# Shaping a minibinder for a fungal phosphatidylethanolamine-binding protein

The starting design is a 63-residue, three-helix minibinder that rests mainly on loops of its target, a phosphatidylethanolamine-binding protein from Pleosporales. All structures are computer models, and effects on binding are predicted by evaluating their interfaces, not measured.

Target sequence: MPQDPATVKAALGELEKTGKAGLQIHFPDIVITKPGTQTIKAATQPAPFISISSRIAKSKPTKYFSMCLDLDAPLPSFNFMSPILHEMQANLTGQGEPDAEGWIKLASDDEKPIAHWAPPGPPPFSSPHRYIFMIWEQSEDLASVEIRKRLGFGETVGLRPRPRWDQDACEKKLGLGKSLGSNYFTV

Starting design: MLTEEEKRELYSLLVEAMAGMGIYDPEIIDDMYNTAVNEISAERTRAFMAILRKYVEEERRKQ

Here is the predicted structure of the unmutated complex.
Amino acid sequence: MPQDPATVKAALGELEKTGKAGLQIHFPDIVITKPGTQTIKAATQPAPFISISSRIAKSKPTKYFSMCLDLDAPLPSFNFMSPILHEMQANLTGQGEPDAEGWIKLASDDEKPIAHWAPPGPPPFSSPHRYIFMIWEQSEDLASVEIRKRLGFGETVGLRPRPRWDQDACEKKLGLGKSLGSNYFTV
Amino acid sequence: MLTEEEKRELYSLLVEAMAGMGIYDPEIIDDMYNTAVNEISAERTRAFMAILRKYVEEERRKQ
């Protein structure tokens, strides 16, 4: 069985230890706040936006890079196709001031994500899959065209490169440091 | 080790299960097959196959 990427192990460990999310994940019908919240497939079909805790946010101007991975494909007990890349966004920046609970909405100036939101589609015979969002500080010098080049991506990313995603290689190629925060939900 | 008959059954189960989910791309199905055969033990693969058999049988009853 494939092992979780080092960054994923660290993120899950931190969430378990502290119980504190670094991100909220916003779908039209639900906001994922508590790590591990279970929701339904229909709620996760639209592309979400994320907000970052002011606890971990960097001073402006800062760009962020985010990814979403399915850790449990095809089944949690048999996750040999994991991780699956569900989204990759670059050039995210904080939008305005923290809300009353200390959250800052992130948005990108890019016309589109590096890899668009592939909605969760766990098999109907599977128990819920874990979908983890992780965020990094993005170097100011790292443009989206350079990200695509380093990863071998074109203008869009289809389904074929997403299973058995090599997260460690991705982080190395992009020069990503330690992840700033995470959250996850199950479907 | 999986027998040749078991390998043929696994592939057939994957094709049918994935089709039930609207997935027909042979490159994706082949990747799942090869990963299962090469990356997990025969005993675990048989357990996975049992889950697939149950699902495929349920889907056949709906047809």

The binder's second and third helices cover a hydrophobic surface formed by target Pro74, Leu75, Phe78, Phe80, Met81 and Phe125. Binder Met21 lies against target Pro123 and Pro124, while acidic side chains pair with target Arg160 and Arg164. Each variant is made from, and compared with, the best design so far, called the template.

## 1. Position 55

With leucine in place of binder Tyr55, the variant is expected to be a far weaker binder. The tyrosine, on the third helix, rests against target Pro124 and Phe125, whereas the leucine variant cannot be placed reliably on the target. A flat ring probably suits this surface better than a branched chain. Tyr55 stays.

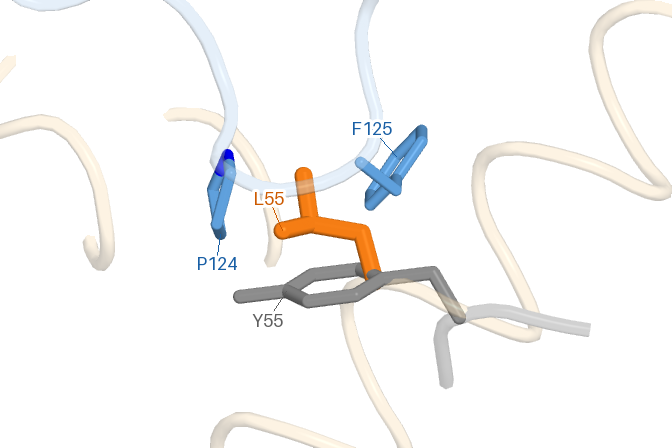
Leucine (new, orange) in place of binder Tyr55 (old, gray), with target Pro124 and Phe125 (blue). Dashes in these pictures mark polar contacts in a single prediction; some don't hold up in repeat predictions, and the text doesn't count them.

## 2. Position 44

Lysine in place of binder Arg44 is expected to give a stronger binder. Both lie against target Phe78 from the third helix, but lysine gives up arginine's hydrogen bond to the backbone of target Ser77. Elsewhere, binder Met32 gains contact with target Phe80. The hydrogen bond appears dispensable, though the cause of the gain is uncertain. This variant becomes the template.

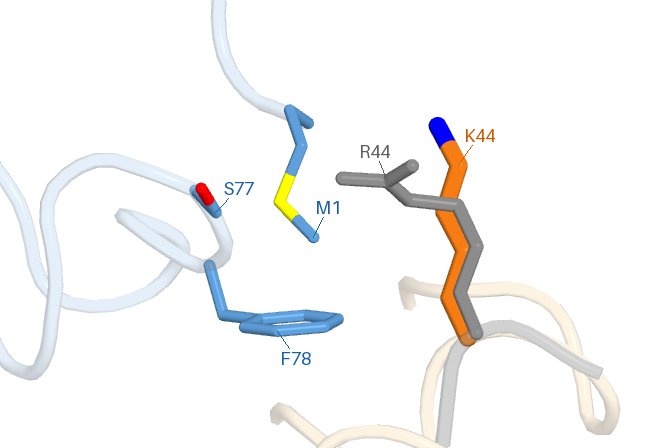
Lysine in place of Arg44, with target Met1, Ser77 and Phe78.

## 3. Position 21

Histidine in place of binder Met21 yields a variant expected to bind more strongly. In this loop, methionine touches target Pro123 and Pro124, while histidine finds no consistent partner. Binder Ala17 reaches target Phe125, but the salt bridge from binder Asp25 to target Arg160 disappears, as does binder Thr35's packing against target Arg164. These shifts do not readily explain the improvement. His21 is carried forward.

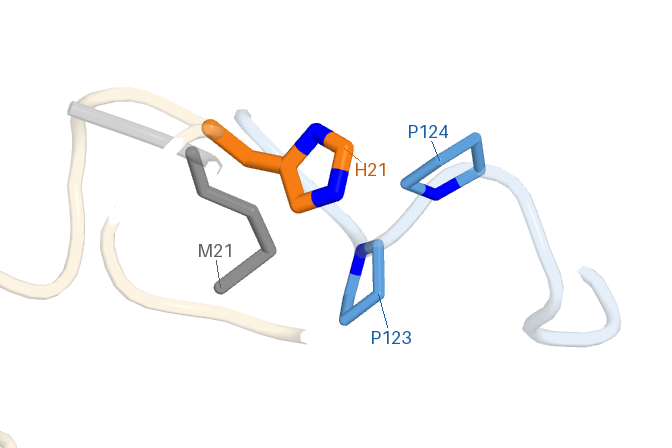
Histidine in place of Met21, with target Pro123 and Pro124.

## 4. Positions 40 and 47

Tyrosine in place of binder Ile40, together with methionine in place of Ala47, is expected to make a much weaker binder. In the template, the loop residue Ile40 meets target Phe80, and Ala47 on the third helix meets target Phe78. The variant has no dependable modelled arrangement. Larger side chains may crowd these phenylalanines, but neither mutation can be blamed individually, and both are dropped.

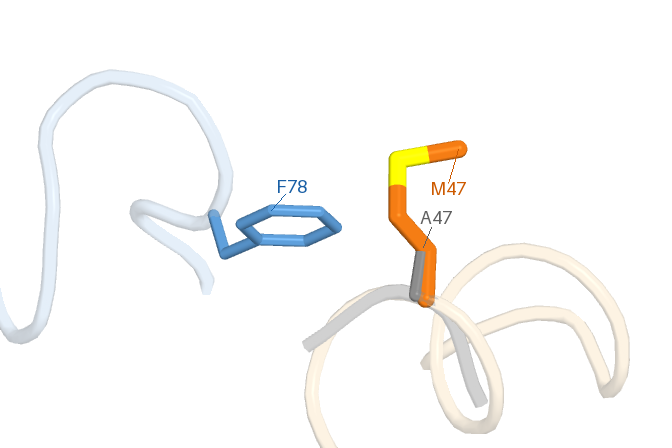
Methionine in place of Ala47 beside target Phe78, with the variant laid onto the earlier design's pose.

## 5. Position 35

With isoleucine in place of binder Thr35, a stronger binder is expected. Threonine, on the second helix, touches target Phe80 and Met81 and hydrogen-bonds to target Arg164. Isoleucine loses that bond but lies against all three, suggesting that a nonpolar side chain better suits this largely oily site. Binder Ile23 also gains target Ile84 and Leu159, while binder Asp31 leaves target Met81 and moves its salt bridge from Arg164 to Arg160. Ile35 joins the template.

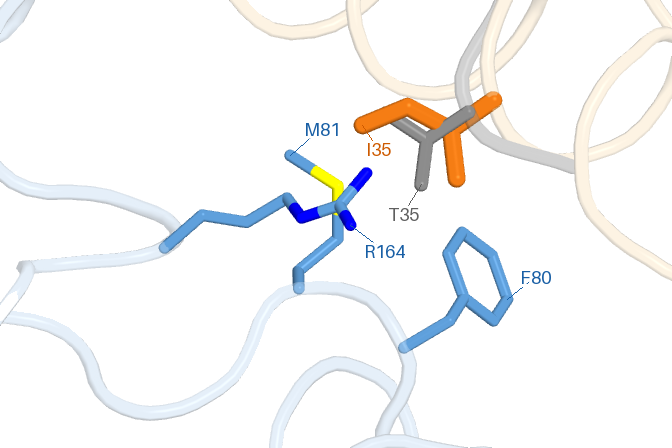
Isoleucine in place of Thr35, with target Phe80, Met81 and Arg164.

## 6. Positions 18 and 25

Phenylalanine in place of binder Met18 and threonine in place of Asp25 are together expected to produce a stronger binder. On the first helix, phenylalanine keeps methionine's contacts with target Pro123 and Phe125 and adds Pro74. In the loop, threonine only grazes target Leu159, against which aspartate rested, and binder Tyr24 loses target Pro123. Fuller hydrophobic packing or removal of a charge beside leucine could help, but their contributions cannot be separated. Both mutations are kept.

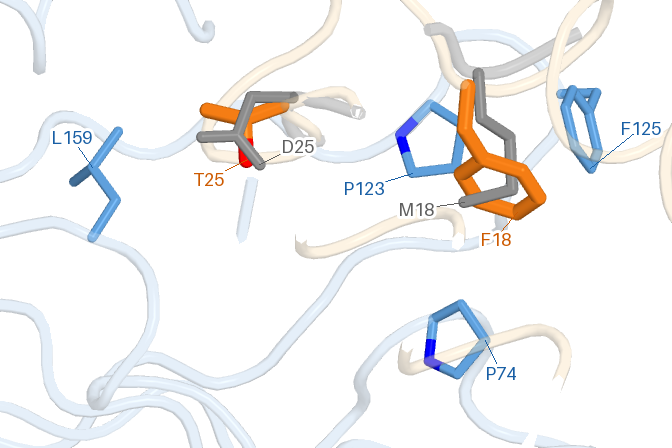
Phenylalanine in place of Met18 and threonine in place of Asp25, with target Pro74, Pro123, Phe125 and Leu159.

## 7. Position 47

Arginine in place of binder Ala47 is expected to leave binding about the same. Like alanine, it touches target Phe78, although binder Ile51 loses target Leu75. The long side chain presumably finds room by directing its charge toward solvent. The template is unchanged.

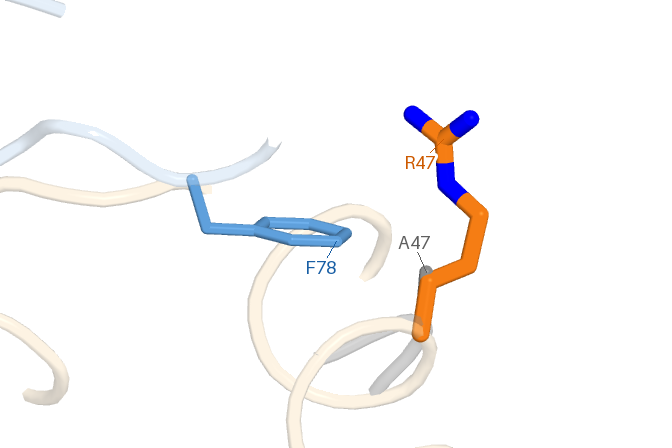
Arginine in place of Ala47, with target Phe78.

## 8. Position 47

Valine in place of binder Ala47 is expected to give a comparable binder. Again the contact with target Phe78 persists and binder Ile51 parts from target Leu75, so Ala47 stays. This tolerance casts suspicion on Tyr40 in variant 4, although methionine at 47 remains untested alone.

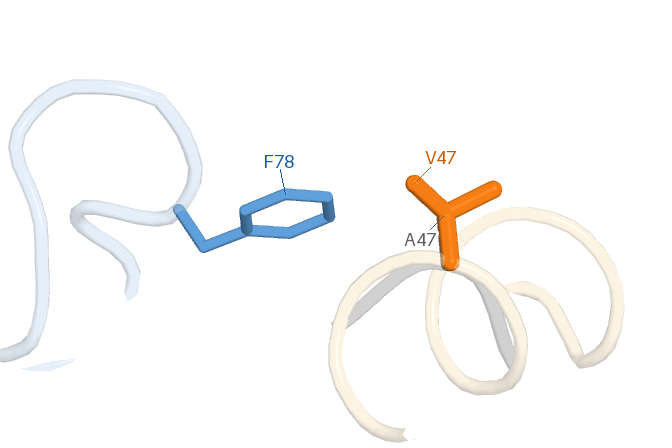
Valine in place of Ala47, with target Phe78.

## 9. Position 21

Methionine in place of binder His21 makes little difference to expected binding. In the current template histidine touches target Pro124, and methionine adds Pro123 without evident benefit. Histidine is retained, though its earlier advantage seems to depend on the surrounding sequence.

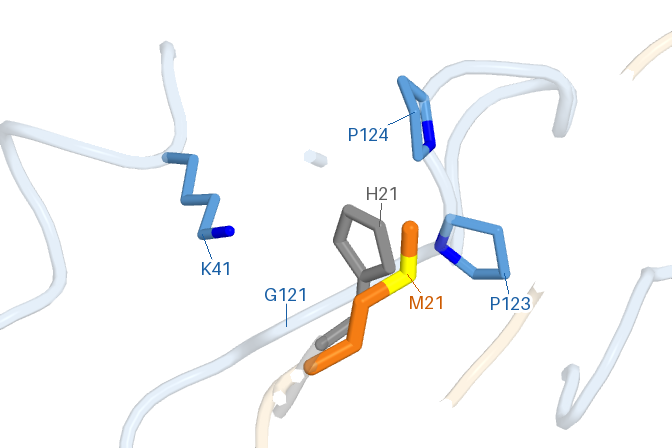
Methionine in place of His21, with target Lys41, Gly121, Pro123 and Pro124.

## 10. Position 24

The variant with arginine in place of binder Tyr24 is expected to be a weaker binder. Tyrosine brushes target Ala73, Pro74 and Ile84, whereas arginine makes no lasting contact. Binder Ile23, Ile28 and Ala36 also lose target Ile84, Arg160 and Phe80, respectively. The ring may brace the binder's loop, and a positive charge is probably ill suited to these nonpolar neighbours. Tyr24 remains.

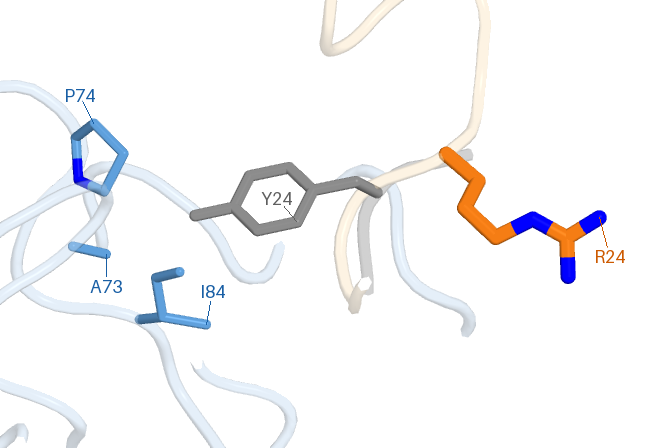
Arginine in place of Tyr24, with target Ala73, Pro74 and Ile84.

## 11. Position 18

With isoleucine in place of binder Phe18, an equally strong binder is expected, or nearly so. Isoleucine keeps target Pro123 and Phe125 but misses Pro74. Binder Tyr24 regains target Pro123, and binder Ile40 loses target Met1. Phe18 stays, but an aliphatic side chain apparently suffices, so the Pro74 contact is a doubtful explanation for variant 6.

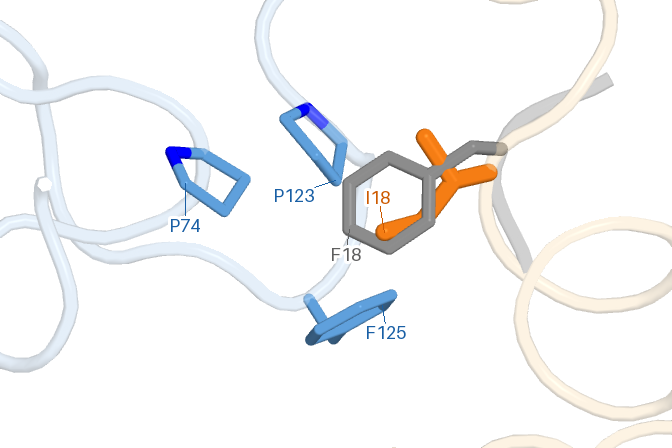
Isoleucine in place of Phe18, with target Pro74, Pro123 and Phe125.

## 12. Position 21

Tyrosine in place of binder His21 is expected to bind much as the template does. Either ring rests against target Pro124, and the larger one finds no additional partner. The mutation is not adopted.

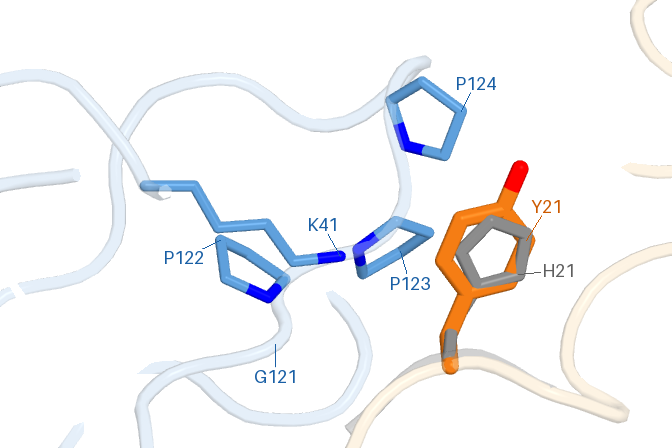
Tyrosine in place of His21, with target Lys41, Gly121, Pro122, Pro123 and Pro124.

## 13. Positions 21 and 39

Phenylalanine in place of binder His21, with aspartate in place of Glu39, leaves expected binding essentially unchanged. Phenylalanine preserves the contact with target Pro124. On the second helix, the shorter aspartate only skims target Arg164, losing glutamate's salt bridge, and binder Ile40 loses target Met1. The bridge seems expendable, unless the mutations offset each other. Neither is kept.

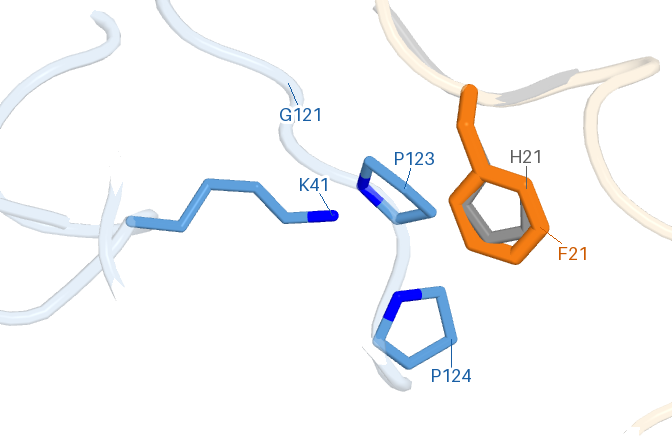
Phenylalanine in place of His21, with target Lys41, Gly121, Pro123 and Pro124.

## 14. Position 31

Glutamate in place of binder Asp31 is expected to make a binder of similar strength. Aspartate's salt bridge to target Arg160 gives way to glancing contacts with target Met81, Pro163 and Arg164, and binder Ile28 also loses Arg160. A negative charge near the arginines may serve without a fixed pairing. The template keeps Asp31.

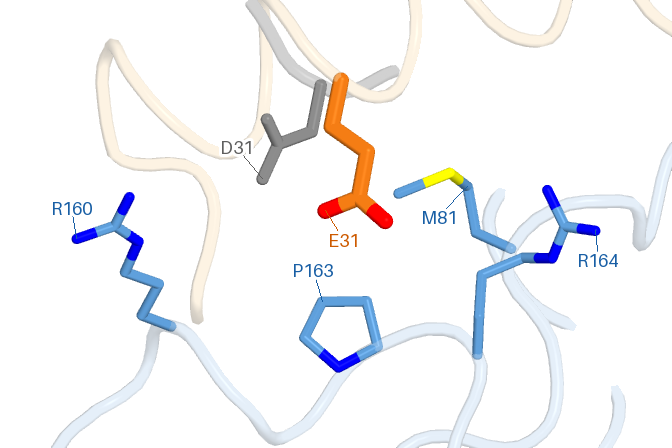
Glutamate in place of Asp31, with target Met81, Arg160, Pro163 and Arg164.

## 15. Position 55

With histidine in place of binder Tyr55, no appreciable change in binding is expected. Histidine holds target Phe125 but loses Pro124, while binder Phe18 and Ile51 lose target Phe125 and Leu75, respectively. Set beside the leucine variant, made on an earlier template, this suggests that a flat ring matters more than hydrophobicity here. Tyr55 is retained.

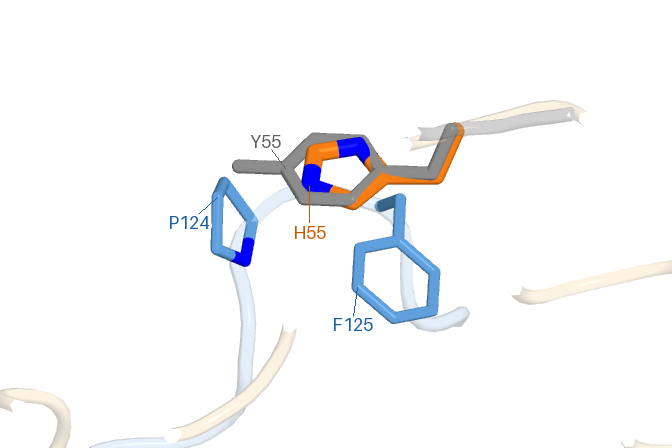
Histidine in place of Tyr55, with target Pro124 and Phe125.

## 16. Position 44

Arginine in place of binder Lys44 is expected to give a binder on a par with the template. Lysine now sits only loosely against target Met1 and Phe78; arginine engages both and restores the hydrogen bond to the target Ser77 backbone. That bond again brings no evident advantage, and lysine's earlier lead appears context-dependent. Lys44 stays.

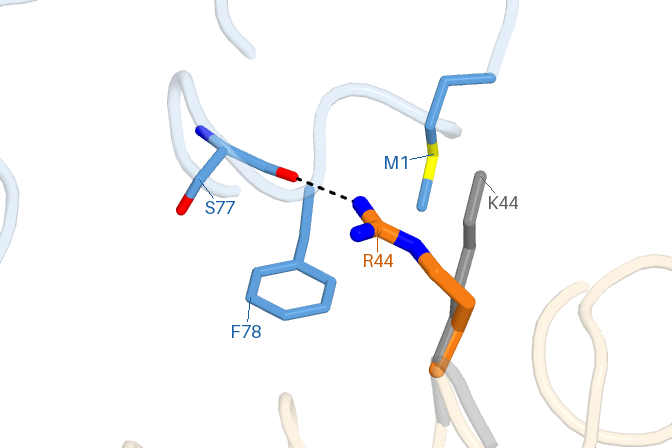
Arginine in place of Lys44, with target Met1, Ser77 and Phe78.

## 17. Position 48

Tryptophan in place of binder Phe48 is expected to result in a weaker binder. From the third helix, phenylalanine nestles among target Pro74, Leu75, Phe78 and Phe80. Tryptophan loses Leu75, and binder Ala36, Ile40 and Ala47 lose target Phe80, Met1 and Phe78, respectively. The bulkier ring probably pushes the surfaces apart. Phe48 is kept.

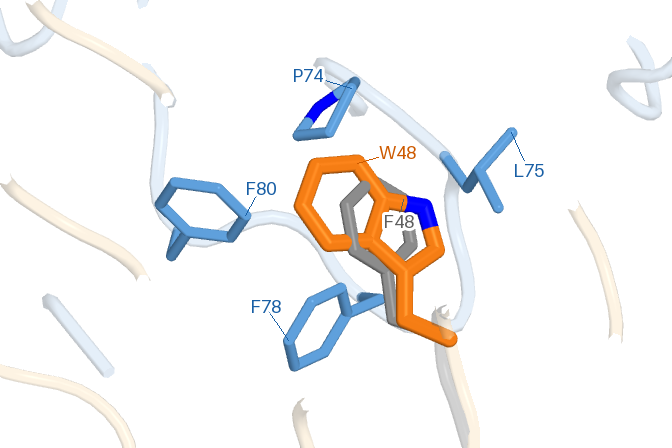
Tryptophan in place of Phe48, with target Pro74, Leu75, Phe78 and Phe80.

## 18. Position 27

For tyrosine in place of binder Glu27, expected binding is roughly unchanged. Both side chains lie against target Arg160 from the second helix, so a negative charge seems unnecessary at this position. The template retains Glu27.

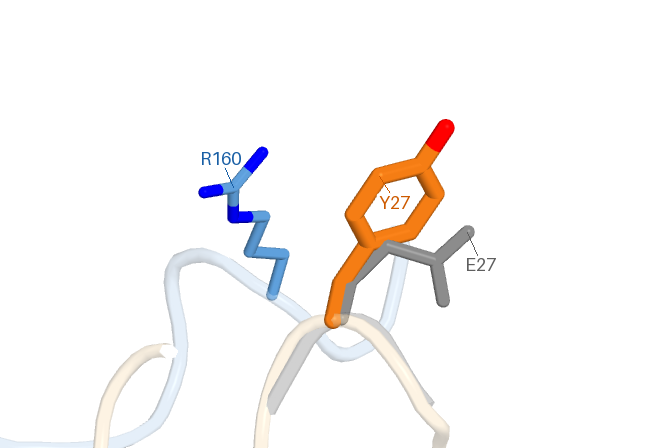
Tyrosine in place of Glu27, with target Arg160.

## What the target asks of a binder

The best design is variant 6, which carries Phe18, His21, Thr25, Ile35 and Lys44. Its interface is modelled with confidence, and it is expected to be a far stronger binder than the starting design.

Final design: MLTEEEKRELYSLLVEAFAGHGIYTPEIIDDMYNIAVNEISAEKTRAFMAILRKYVEEERRKQ

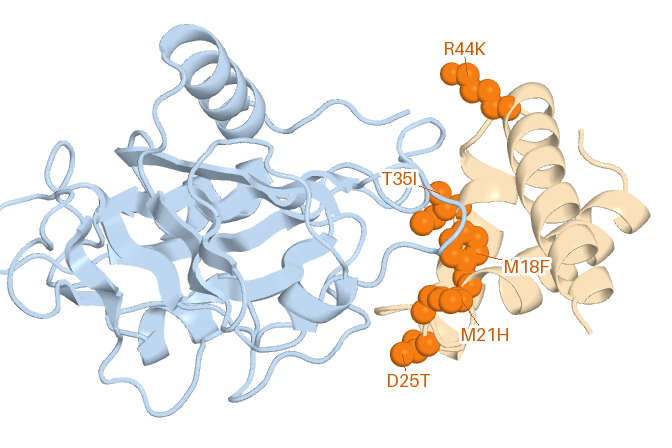
The final complex, with the target pale blue, the binder pale orange and side chains that differ from the start as orange spheres.

The predictions favor close hydrophobic coverage of the target's loops. Around target Phe78, Phe80 and Met81, that means phenylalanine at binder position 48 and isoleucine at 35, supported by Met32, Ile40 and Ile51. Near target Phe125, they favor a flat ring at binder position 55 and accept phenylalanine or isoleucine at 18. Tyrosine is preferred to arginine at 24.

Binder positions 21, 27, 44 and 47 tolerate alternatives in the final design, and individual salt bridges to target Arg160 and Arg164 appear secondary. The changes predicted to weaken binding, and so best avoided, are leucine at 55, arginine at 24, tryptophan at 48, and tyrosine at 40 combined with methionine at 47.